# Fitting a helical minibinder to a bacterial phosphatase

The starting design was an 85-residue helical minibinder set against a protein tyrosine phosphatase family protein from Burkholderiales.

Target sequence: MALLLLATAPRAQGIDAPNVVPVTELLVTSGQPTADALSRLGAAGFQAVIYLAPSTVHSAVQEEPALLAKQGIEFVQIPIPFATPSAGHFRTVTAALQRLKDKKVLVHCEVNMRASSMVFLHRVVTLKDEPASAFAFVTRVWSPRGPWRTLIEEQLRESGIRFELL

Starting binder: FNPRFWRRLIERYLEEIEEARRTRGPPVRPILDNLEMIAFFLLFLAEQVAEARRRGDREEARRLERQFRYYFRIFQRLLRELARQ

A model of the two together, with the target as the first chain:
């Protein structure tokens, strides 16, 4: 039996963070990883982290940029105030993800509400993935409400994508 | 743990957060943003407890209840901080 084990690369499962969602082999969303979990991302094969919360939030790990730099992991912070997400925030997030398309990326915030929503928009609006399939990775974390639901609906409409968030 | 009780309570807090956005100035906005985010997550967790119970998954329901209590303590701490502003 010469069959190699299927698990030849580090897996995203086991990140000590709230609400970890493996979206693809190269794209994982989560809430705030612990400092210990951040220190292990390189061994798990991660090459970049996109952080979507302001550094002032309660959950922030202040040493996060230093912990990632020690591993050669690119750190991109795009702070999004929870109550005021915008099309501009989405454009910045999707541009970063397109630049990193061939790298293993963690997109995280506090509890994965910002991250799951922005990754959904990236997949559907930018990559043209099927909306219902992509939305399944959001509903594992939450049902978008308030300004996040409004933003998602506006971006889908502006892109000519018909999909109801139910 | 009563999911309907918690949903109603958190929805009332969301109404109070919205009123505070209209009546309070810029210094409290970060606290209100955090309160709203955690409130939405608490609503989601309460729904997930109800769903786990409906399918008979008692271990998952207990896990979700523990997660709810953890974030509700953070929520209560932020409410106390808001009151001191």
């Amino acid at each position: 039996m010469a069959l190699l084990l299927l698990a030849t690369a580090p897996r995203a499962q086991g990140i000590d963070a709230p609400n970890v969602v493996p979206v693809t082999e190269l794209l994982v969303t989560s809430g705030q990883p612990t400092a210990d979990a951040l220190s292990r991302l390189g061994a798990a094969g991660f090459q970049a982290v996109i952080y979507l919360a302001p550094s002032t939030v309660h959950s922030a790990v202040q040493e996060e940029p230093a912990l990632l730099a020690k591993q050669g992991i690119e750190f991109v912070q795009i702070p999004i105030p929870f109550a005021t997400p915008s099309a501009g925030h989405f454009r910045t997030v999707t541009a970063a993800l397109q630049r990193l398309k061939d790298k293993k990326v963690l997109v995280h915030c506090e509890v994965n509400m910002r991250a799951s929503s922005m990754v959904f928009l990236h997949r559907v609006v930018t990559l043209k993935d099927e909306p219902a399939s992509a939305f399944a990775f959001v509903t594992r974390v939450w049902s978008p409400r308030g300004p996040w639901r409004t933003l998602i609906e506006e971006q889908l409409r502006e892109s000519g994508i018909r999909f109801e968030l139910l | 743990f009563n999911p309907r009780f918690w949903r109603r309570l958190i929805e009332r807090y969301l109404e109070e957060i919205e009123e505070a956005r209209r009546t309070r100035g810029p210094p409290v906005r970060p606290i209100l943003d955090n309160l709203e985010m955690i409130a939405f997550f608490l609503l989601f967790l309460a729904e997930q407890v109800a769903e786990a119970r409906r399918r008979g998954d008692r271990e998952e329901a207990r896990r979700l209840e523990r997660q709810f209590r953890y974030y509700f303590r953070i929520f209560q701490r932020l409410l106390r901080e808001l009151a001191r502003q």

The binder's second helix supplied most of the interface. Its Met37, Phe40 and Phe41 gathered around the target's Phe82, Val111 and Met113, while its Phe44 lay against target residues Arg140 to Trp142. From helix 3, Tyr71 also reached the target's Val111.

All structures and binding effects described here were predicted, not measured. Each trial mutated the reference, meaning the best binder up to that point.

## Along helix 2

Trial 1 made the mutation Ile38→Tyr, where isoleucine had no steady target contact. The modelled interaction became much stronger, and this design became the reference. Tyr38 hydrogen-bonded to the target's Glu110, and the binder's Asn34 gained hydrogen bonds to Glu110 and the His58 backbone, plus packing on Val57. The longer aromatic side chain probably bridged a gap, helping the helix settle against these loops despite some lost phenylalanine contacts.

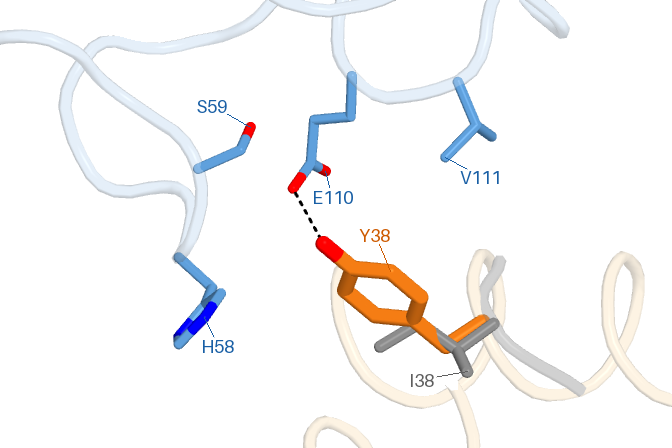
Ile38→Tyr near His58, Glu110 and Val111, with the old side chain gray, the new one orange and target residues blue. Each close-up shows one of several predicted models, with close polar atoms joined by dashes; the discussion ignores those that don't recur across predictions.

Trial 2 tested Leu43→Ile at a residue that only grazed the target's Arg145. The modelled interaction was essentially unchanged, so the reference stayed. Ile43 packed on Arg145 while the binder's Leu78 lost the target's His58, perhaps an even trade.

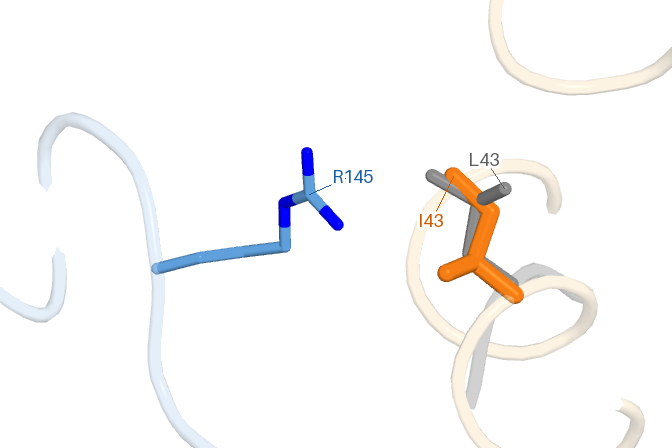
Leu43→Ile beside the target's Arg145.

In trial 3, Phe44→His replaced a ring resting on the target's Val141 and Trp142. Predicted binding held level, and the mutation was not kept. Histidine preserved both contacts and hydrogen-bonded to the Val141 backbone, a gain possibly offset by the cost of taking a polar ring out of water.

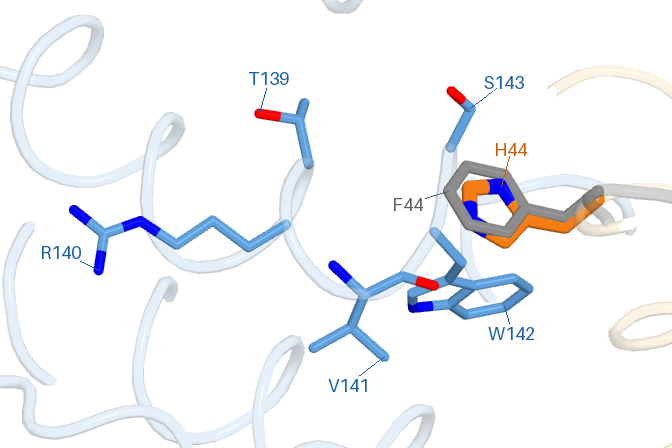
Phe44→His beside target residues Thr139 to Ser143.

Trial 4 introduced Asp33→Phe, where aspartate had brushed the target's Pro81, Phe82 and Ala83. The modelled interaction weakened sharply. Phe33 packed on Ala83, but the neighbouring Asn34 lost its hold on the target's Val57, His58 and Glu110. The bulky ring probably displaced this part of the helix.

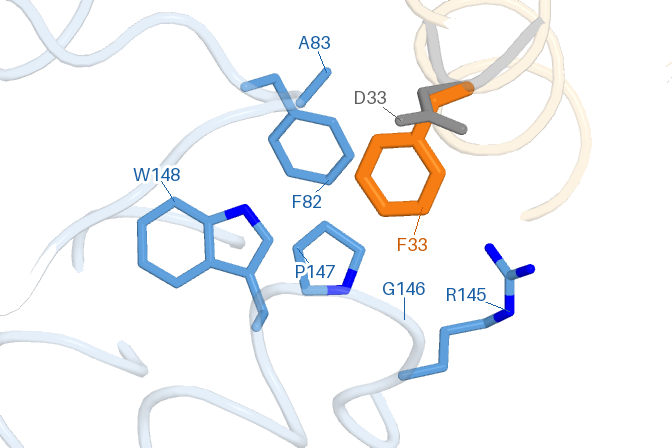
Asp33→Phe near the target's Phe82, Ala83 and Pro147, with the old binder laid onto the new pose.

## Helices 2 and 3 around the target's loops

Trial 5 combined Phe41→Ser with Ile74→Ala in helix 3. The phenylalanine had packed on the target's Val111 and Met113, and the isoleucine on its His58. The pair weakened the modelled interaction. Ser41 hardly reached its partners, Ala74 had no steady contact, and the binder's Asn34 slipped from Val57 and His58. Lost hydrophobic packing was the likely cause, though neither mutation was tested alone.

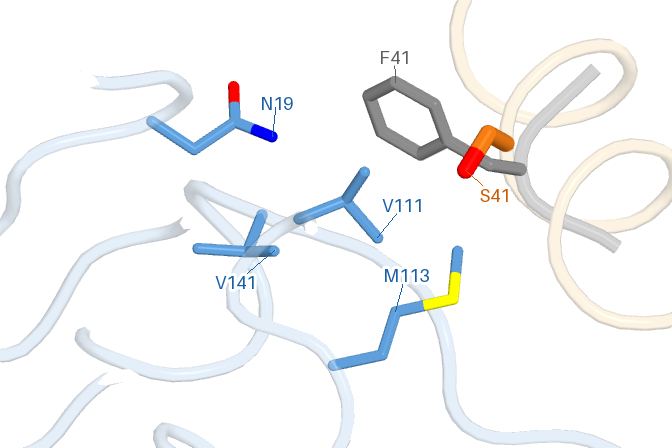
Phe41→Ser near the target's Asn19, Val111 and Met113.

Trial 6, Pro30→Ala, altered a helix 2 residue in faint contact with the target's Thr56. No appreciable change in the modelled interaction followed, and proline stayed. Alanine touched Thr56 just as lightly, apparently too short to add anything.

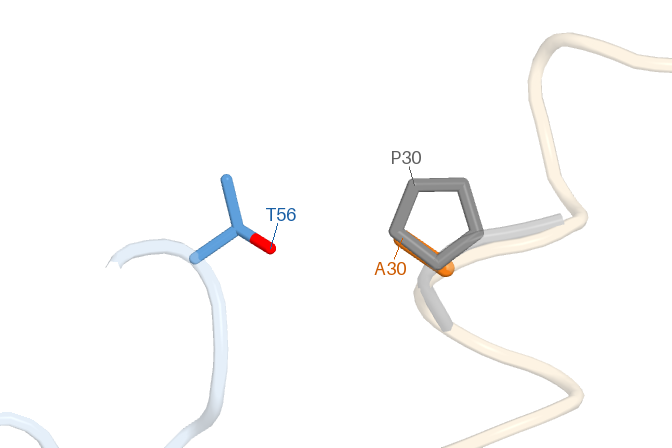
Pro30→Ala beside the target's Thr56.

Trial 7 made Arg77→Lys in helix 3, where arginine both packed on and hydrogen-bonded to the target's His58. Predicted strength remained about the same, leaving the reference in place. Lysine kept only the packing, suggesting that the hydrogen bond contributed little.

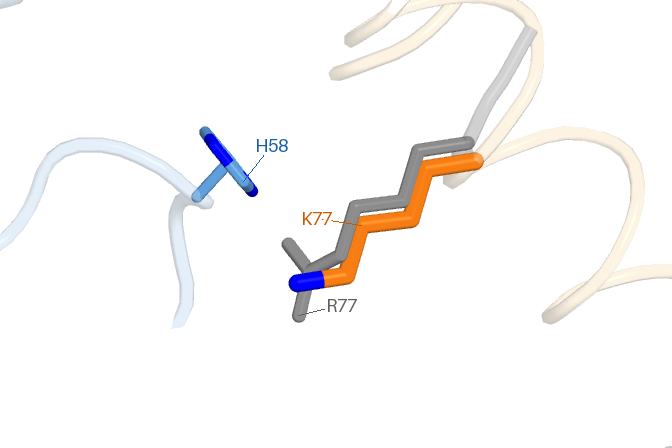
Arg77→Lys beside the target's His58.

## The middle of helix 2

Trial 8 paired Tyr38→Phe with Phe40→Arg. Tyr38 had hydrogen-bonded to the target's Glu110, and Phe40 had lain against its Phe82, Trp142, Arg145 and Gly146. The modelled interaction held steady, and neither mutation was adopted. Phe38 only skimmed His58 and Glu110, while Arg40 retained just Phe82. The tyrosine hydroxyl thus seemed dispensable in this combination, and the ring may have mattered more.

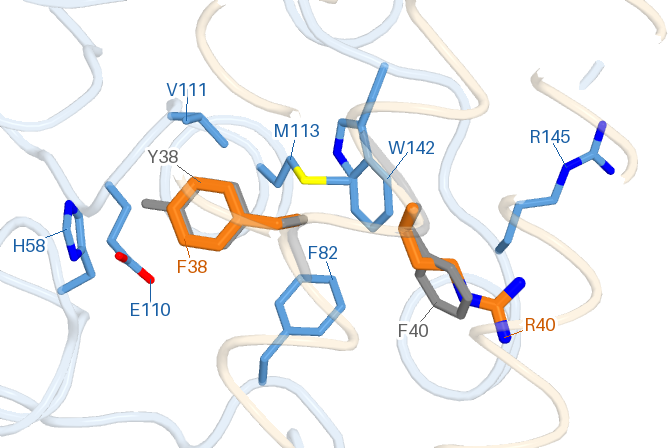
Tyr38→Phe and Phe40→Arg near the target's His58, Phe82, Glu110 and Trp142.

Trial 9 applied Phe40→Tyr and Phe44→Ile to the two rings that shared the target's Trp142. Computed binding was about as strong as before, so the reference stood. Tyr40 packed on the target's Phe82, Met113 and Arg145, and Ile44 kept Trp142 but lost Val141. This patch appeared to accept several shapes.

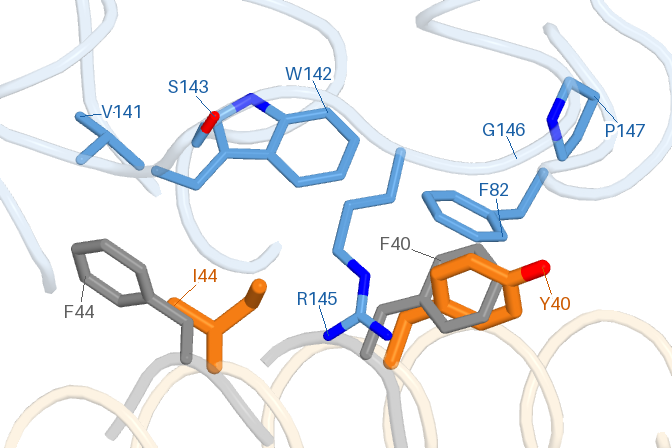
Phe40→Tyr and Phe44→Ile near the target's Phe82, Trp142 and Arg145.

In trial 10, Asp33→Asn accompanied Tyr38→Met. The aspartate had lightly touched target residues Pro81 to Ala83, and the tyrosine had bonded to Glu110. The modelled interaction was far weaker. No reliable binding arrangement emerged, so contacts could not show whether the lost charge, the lost ring or both were responsible.

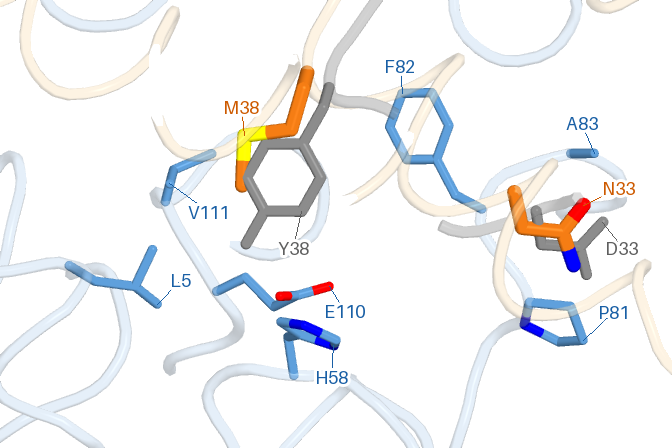
Asp33→Asn and Tyr38→Met, shown with the target's His58, Phe82 and Glu110.

Trial 11 tested Phe40→Gln alone, replacing the ring that met the target's Phe82, Trp142, Arg145 and Gly146. This left the modelled interaction much as it was, and was not carried forward. Glutamine still packed on Phe82 and Arg145. Every residue tried here reached Phe82, which may have been all the position required.

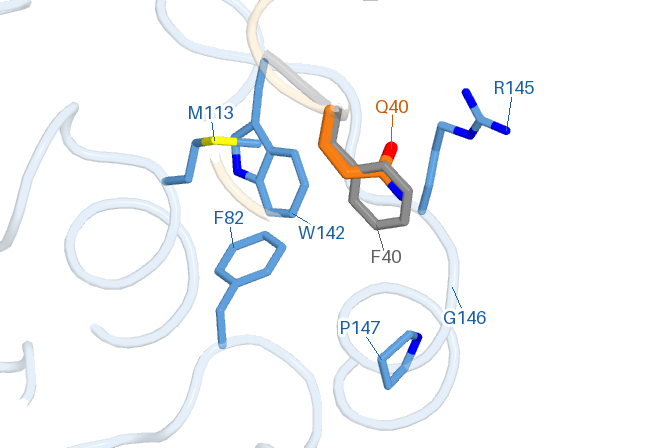
Phe40→Gln among the target's Phe82, Trp142 and Arg145.

## The rim of the interface and its neighbours

Trial 12 joined Pro30→Glu to Gln67→Lys in helix 3. The old residues had made only glancing contact with the target's Thr56 and Asn19, respectively. The modelled interaction grew stronger, and this design became the reference. Glu30 packed on the target's Thr56 and Val57, hydrogen-bonding to Thr56 and the Val57 backbone, while Lys67 bonded to Asn19. The binder's Tyr38 switched from Glu110 to packing and hydrogen bonding with His58, and its Asn34 released Val57 and His58. Longer polar side chains probably reached partners previously out of range, although their separate shares were unresolved.

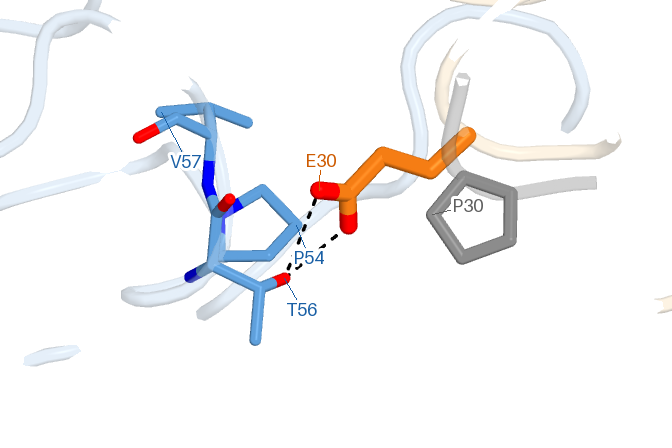
Pro30→Glu beside the target's Pro54, Thr56 and Val57.

Trial 13 combined Pro27→Glu, at a helix 2 position without steady target contact, with Lys67→Gln, at the residue bonded to the target's Asn19. Predicted binding weakened. Glu27 found no partner, Gln67 scarcely touched Asn19, and the binder's Tyr38 and Met37 lost His58 and Met113, respectively. Either the missing bond or a backbone altered by losing proline could have contributed.

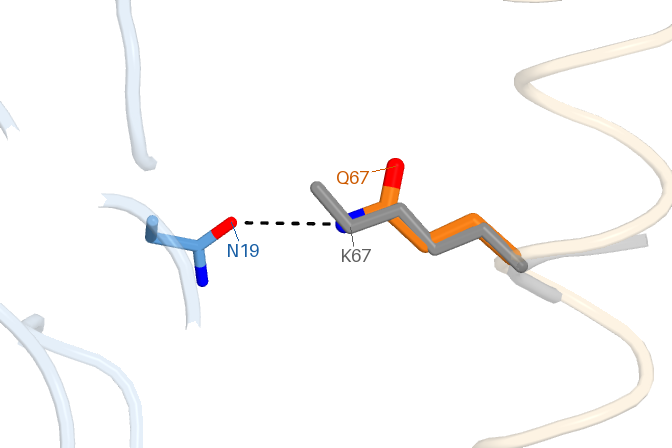
Lys67→Gln beside the target's Asn19.

Trial 14 made Asn34→Phe, replacing an amide hydrogen-bonded to the target's Glu110. A large drop in modelled strength resulted. Phe34 packed on the target's Val57 and His58 but could not replace that bond, and the binder's Glu30 and Asp33 lost their packing. The ring was probably too large and nonpolar for this spot.

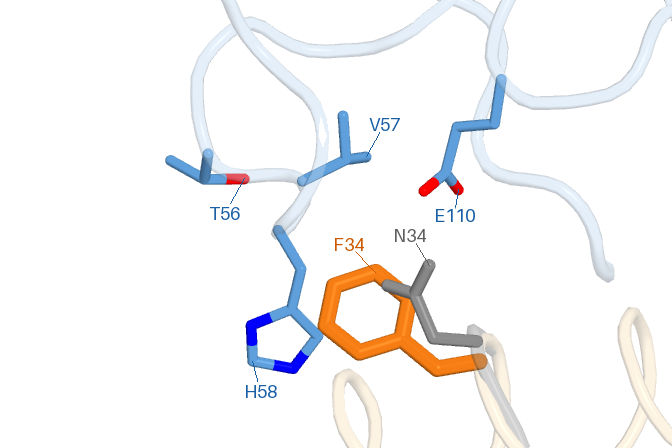
Asn34→Phe among the target's Thr56, Val57, His58 and Glu110.

Trial 15 brought together Glu36→Arg and Tyr38→Phe. The glutamate had skirted the target's Phe82, Ala83 and Pro147, and the tyrosine had engaged His58. The modelled interaction became much weaker. Arg36 only brushed Pro147, Phe38 lost His58, and the binder's Glu30 lost its Thr56 bond and its packing. Since Phe38 had been tolerated in trial 8, either the charge reversal was costly or the hydroxyl mattered more in this arrangement.

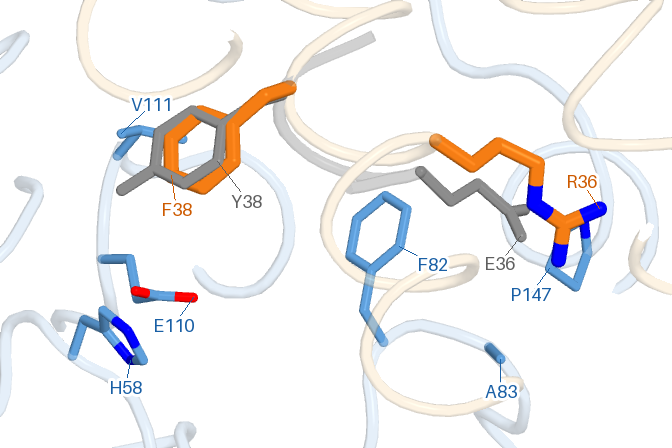
Glu36→Arg and Tyr38→Phe near the target's His58, Phe82, Glu110 and Pro147.

Trial 16 made Tyr38→Ile and Lys67→Gln, replacing the partners of the target's His58 and Asn19. Computed binding fell off steeply. Gln67 managed to bond to Asn19 this time, but Ile38 had no steady contact, and the binder's Glu30 and Met37 lost some packing. Together with trial 1, this pointed to the missing ring as the likelier cause.

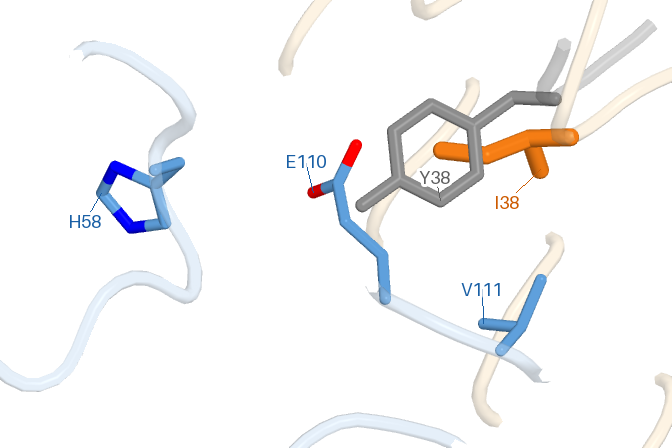
Tyr38→Ile near the target's His58, Glu110 and Val111.

Trial 17 paired Arg21→Leu in helix 1 with Phe44→Trp. The arginine had grazed the target's Ala83, and the phenylalanine had packed on Val141 and Trp142. The modelled interaction barely moved, so neither was kept. Leu21 remained peripheral, while Trp44 added Ser143 and a bond to the Val141 backbone. The binder's Asp33 shifted toward Pro81 and Phe82, and its Glu30 lost the Thr56 bond, so gains and losses may have cancelled.

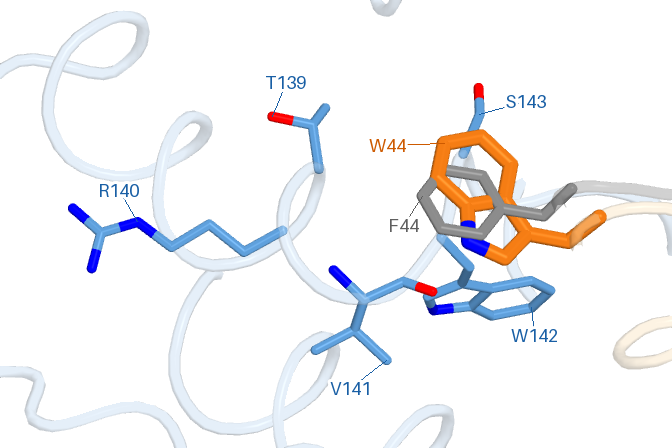
Phe44→Trp beside target residues Thr139 to Ser143.

## What the target wanted

The best design came from trial 12 and carried Pro30→Glu, Ile38→Tyr and Gln67→Lys. Its interface was confidently predicted, and its modelled interaction was much stronger than the starting design's.

Final binder: FNPRFWRRLIERYLEEIEEARRTRGPPVREILDNLEMYAFFLLFLAEQVAEARRRGDREEARRLERKFRYYFRIFQRLLRELARQ

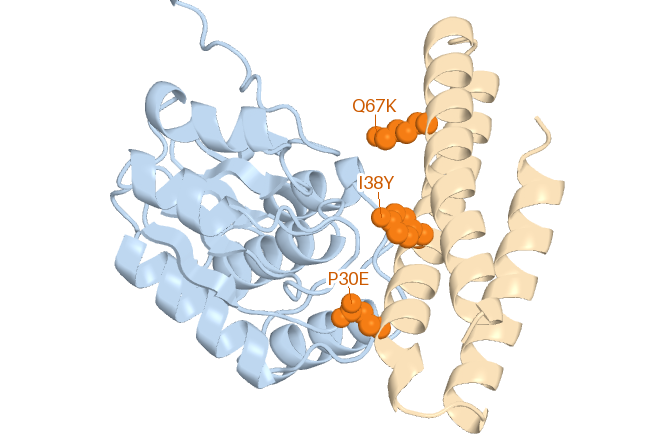
The final complex, with the target pale blue, the binder pale orange and side chains that differ from the start as orange spheres.

The predictions favored a hydrophobic centre with polar contacts around it. In the binder, Met37, Phe41 and Tyr71 covered the target's Val111 and Met113, though Met37 and Tyr71 were never varied. Position 38 favored an aromatic ring, preferably tyrosine, within reach of the target's His58 and Glu110. Small polar side chains suited positions 33 and 34, with Asp33 against the target's Ala83 and Asn34 bonded to its Glu110. At the rim, the binder's Glu30 and Lys67 were favored as a pair, meeting the target's Thr56, Val57 and Asn19.

Binder positions 40 and 44 accepted varied side chains that kept contact with the target's Phe82 and Trp142, respectively. The predictions argued against phenylalanine at 33 or 34, losing the ring at 38, shrinking 41 and 74 together, and combining Arg36 with Phe38.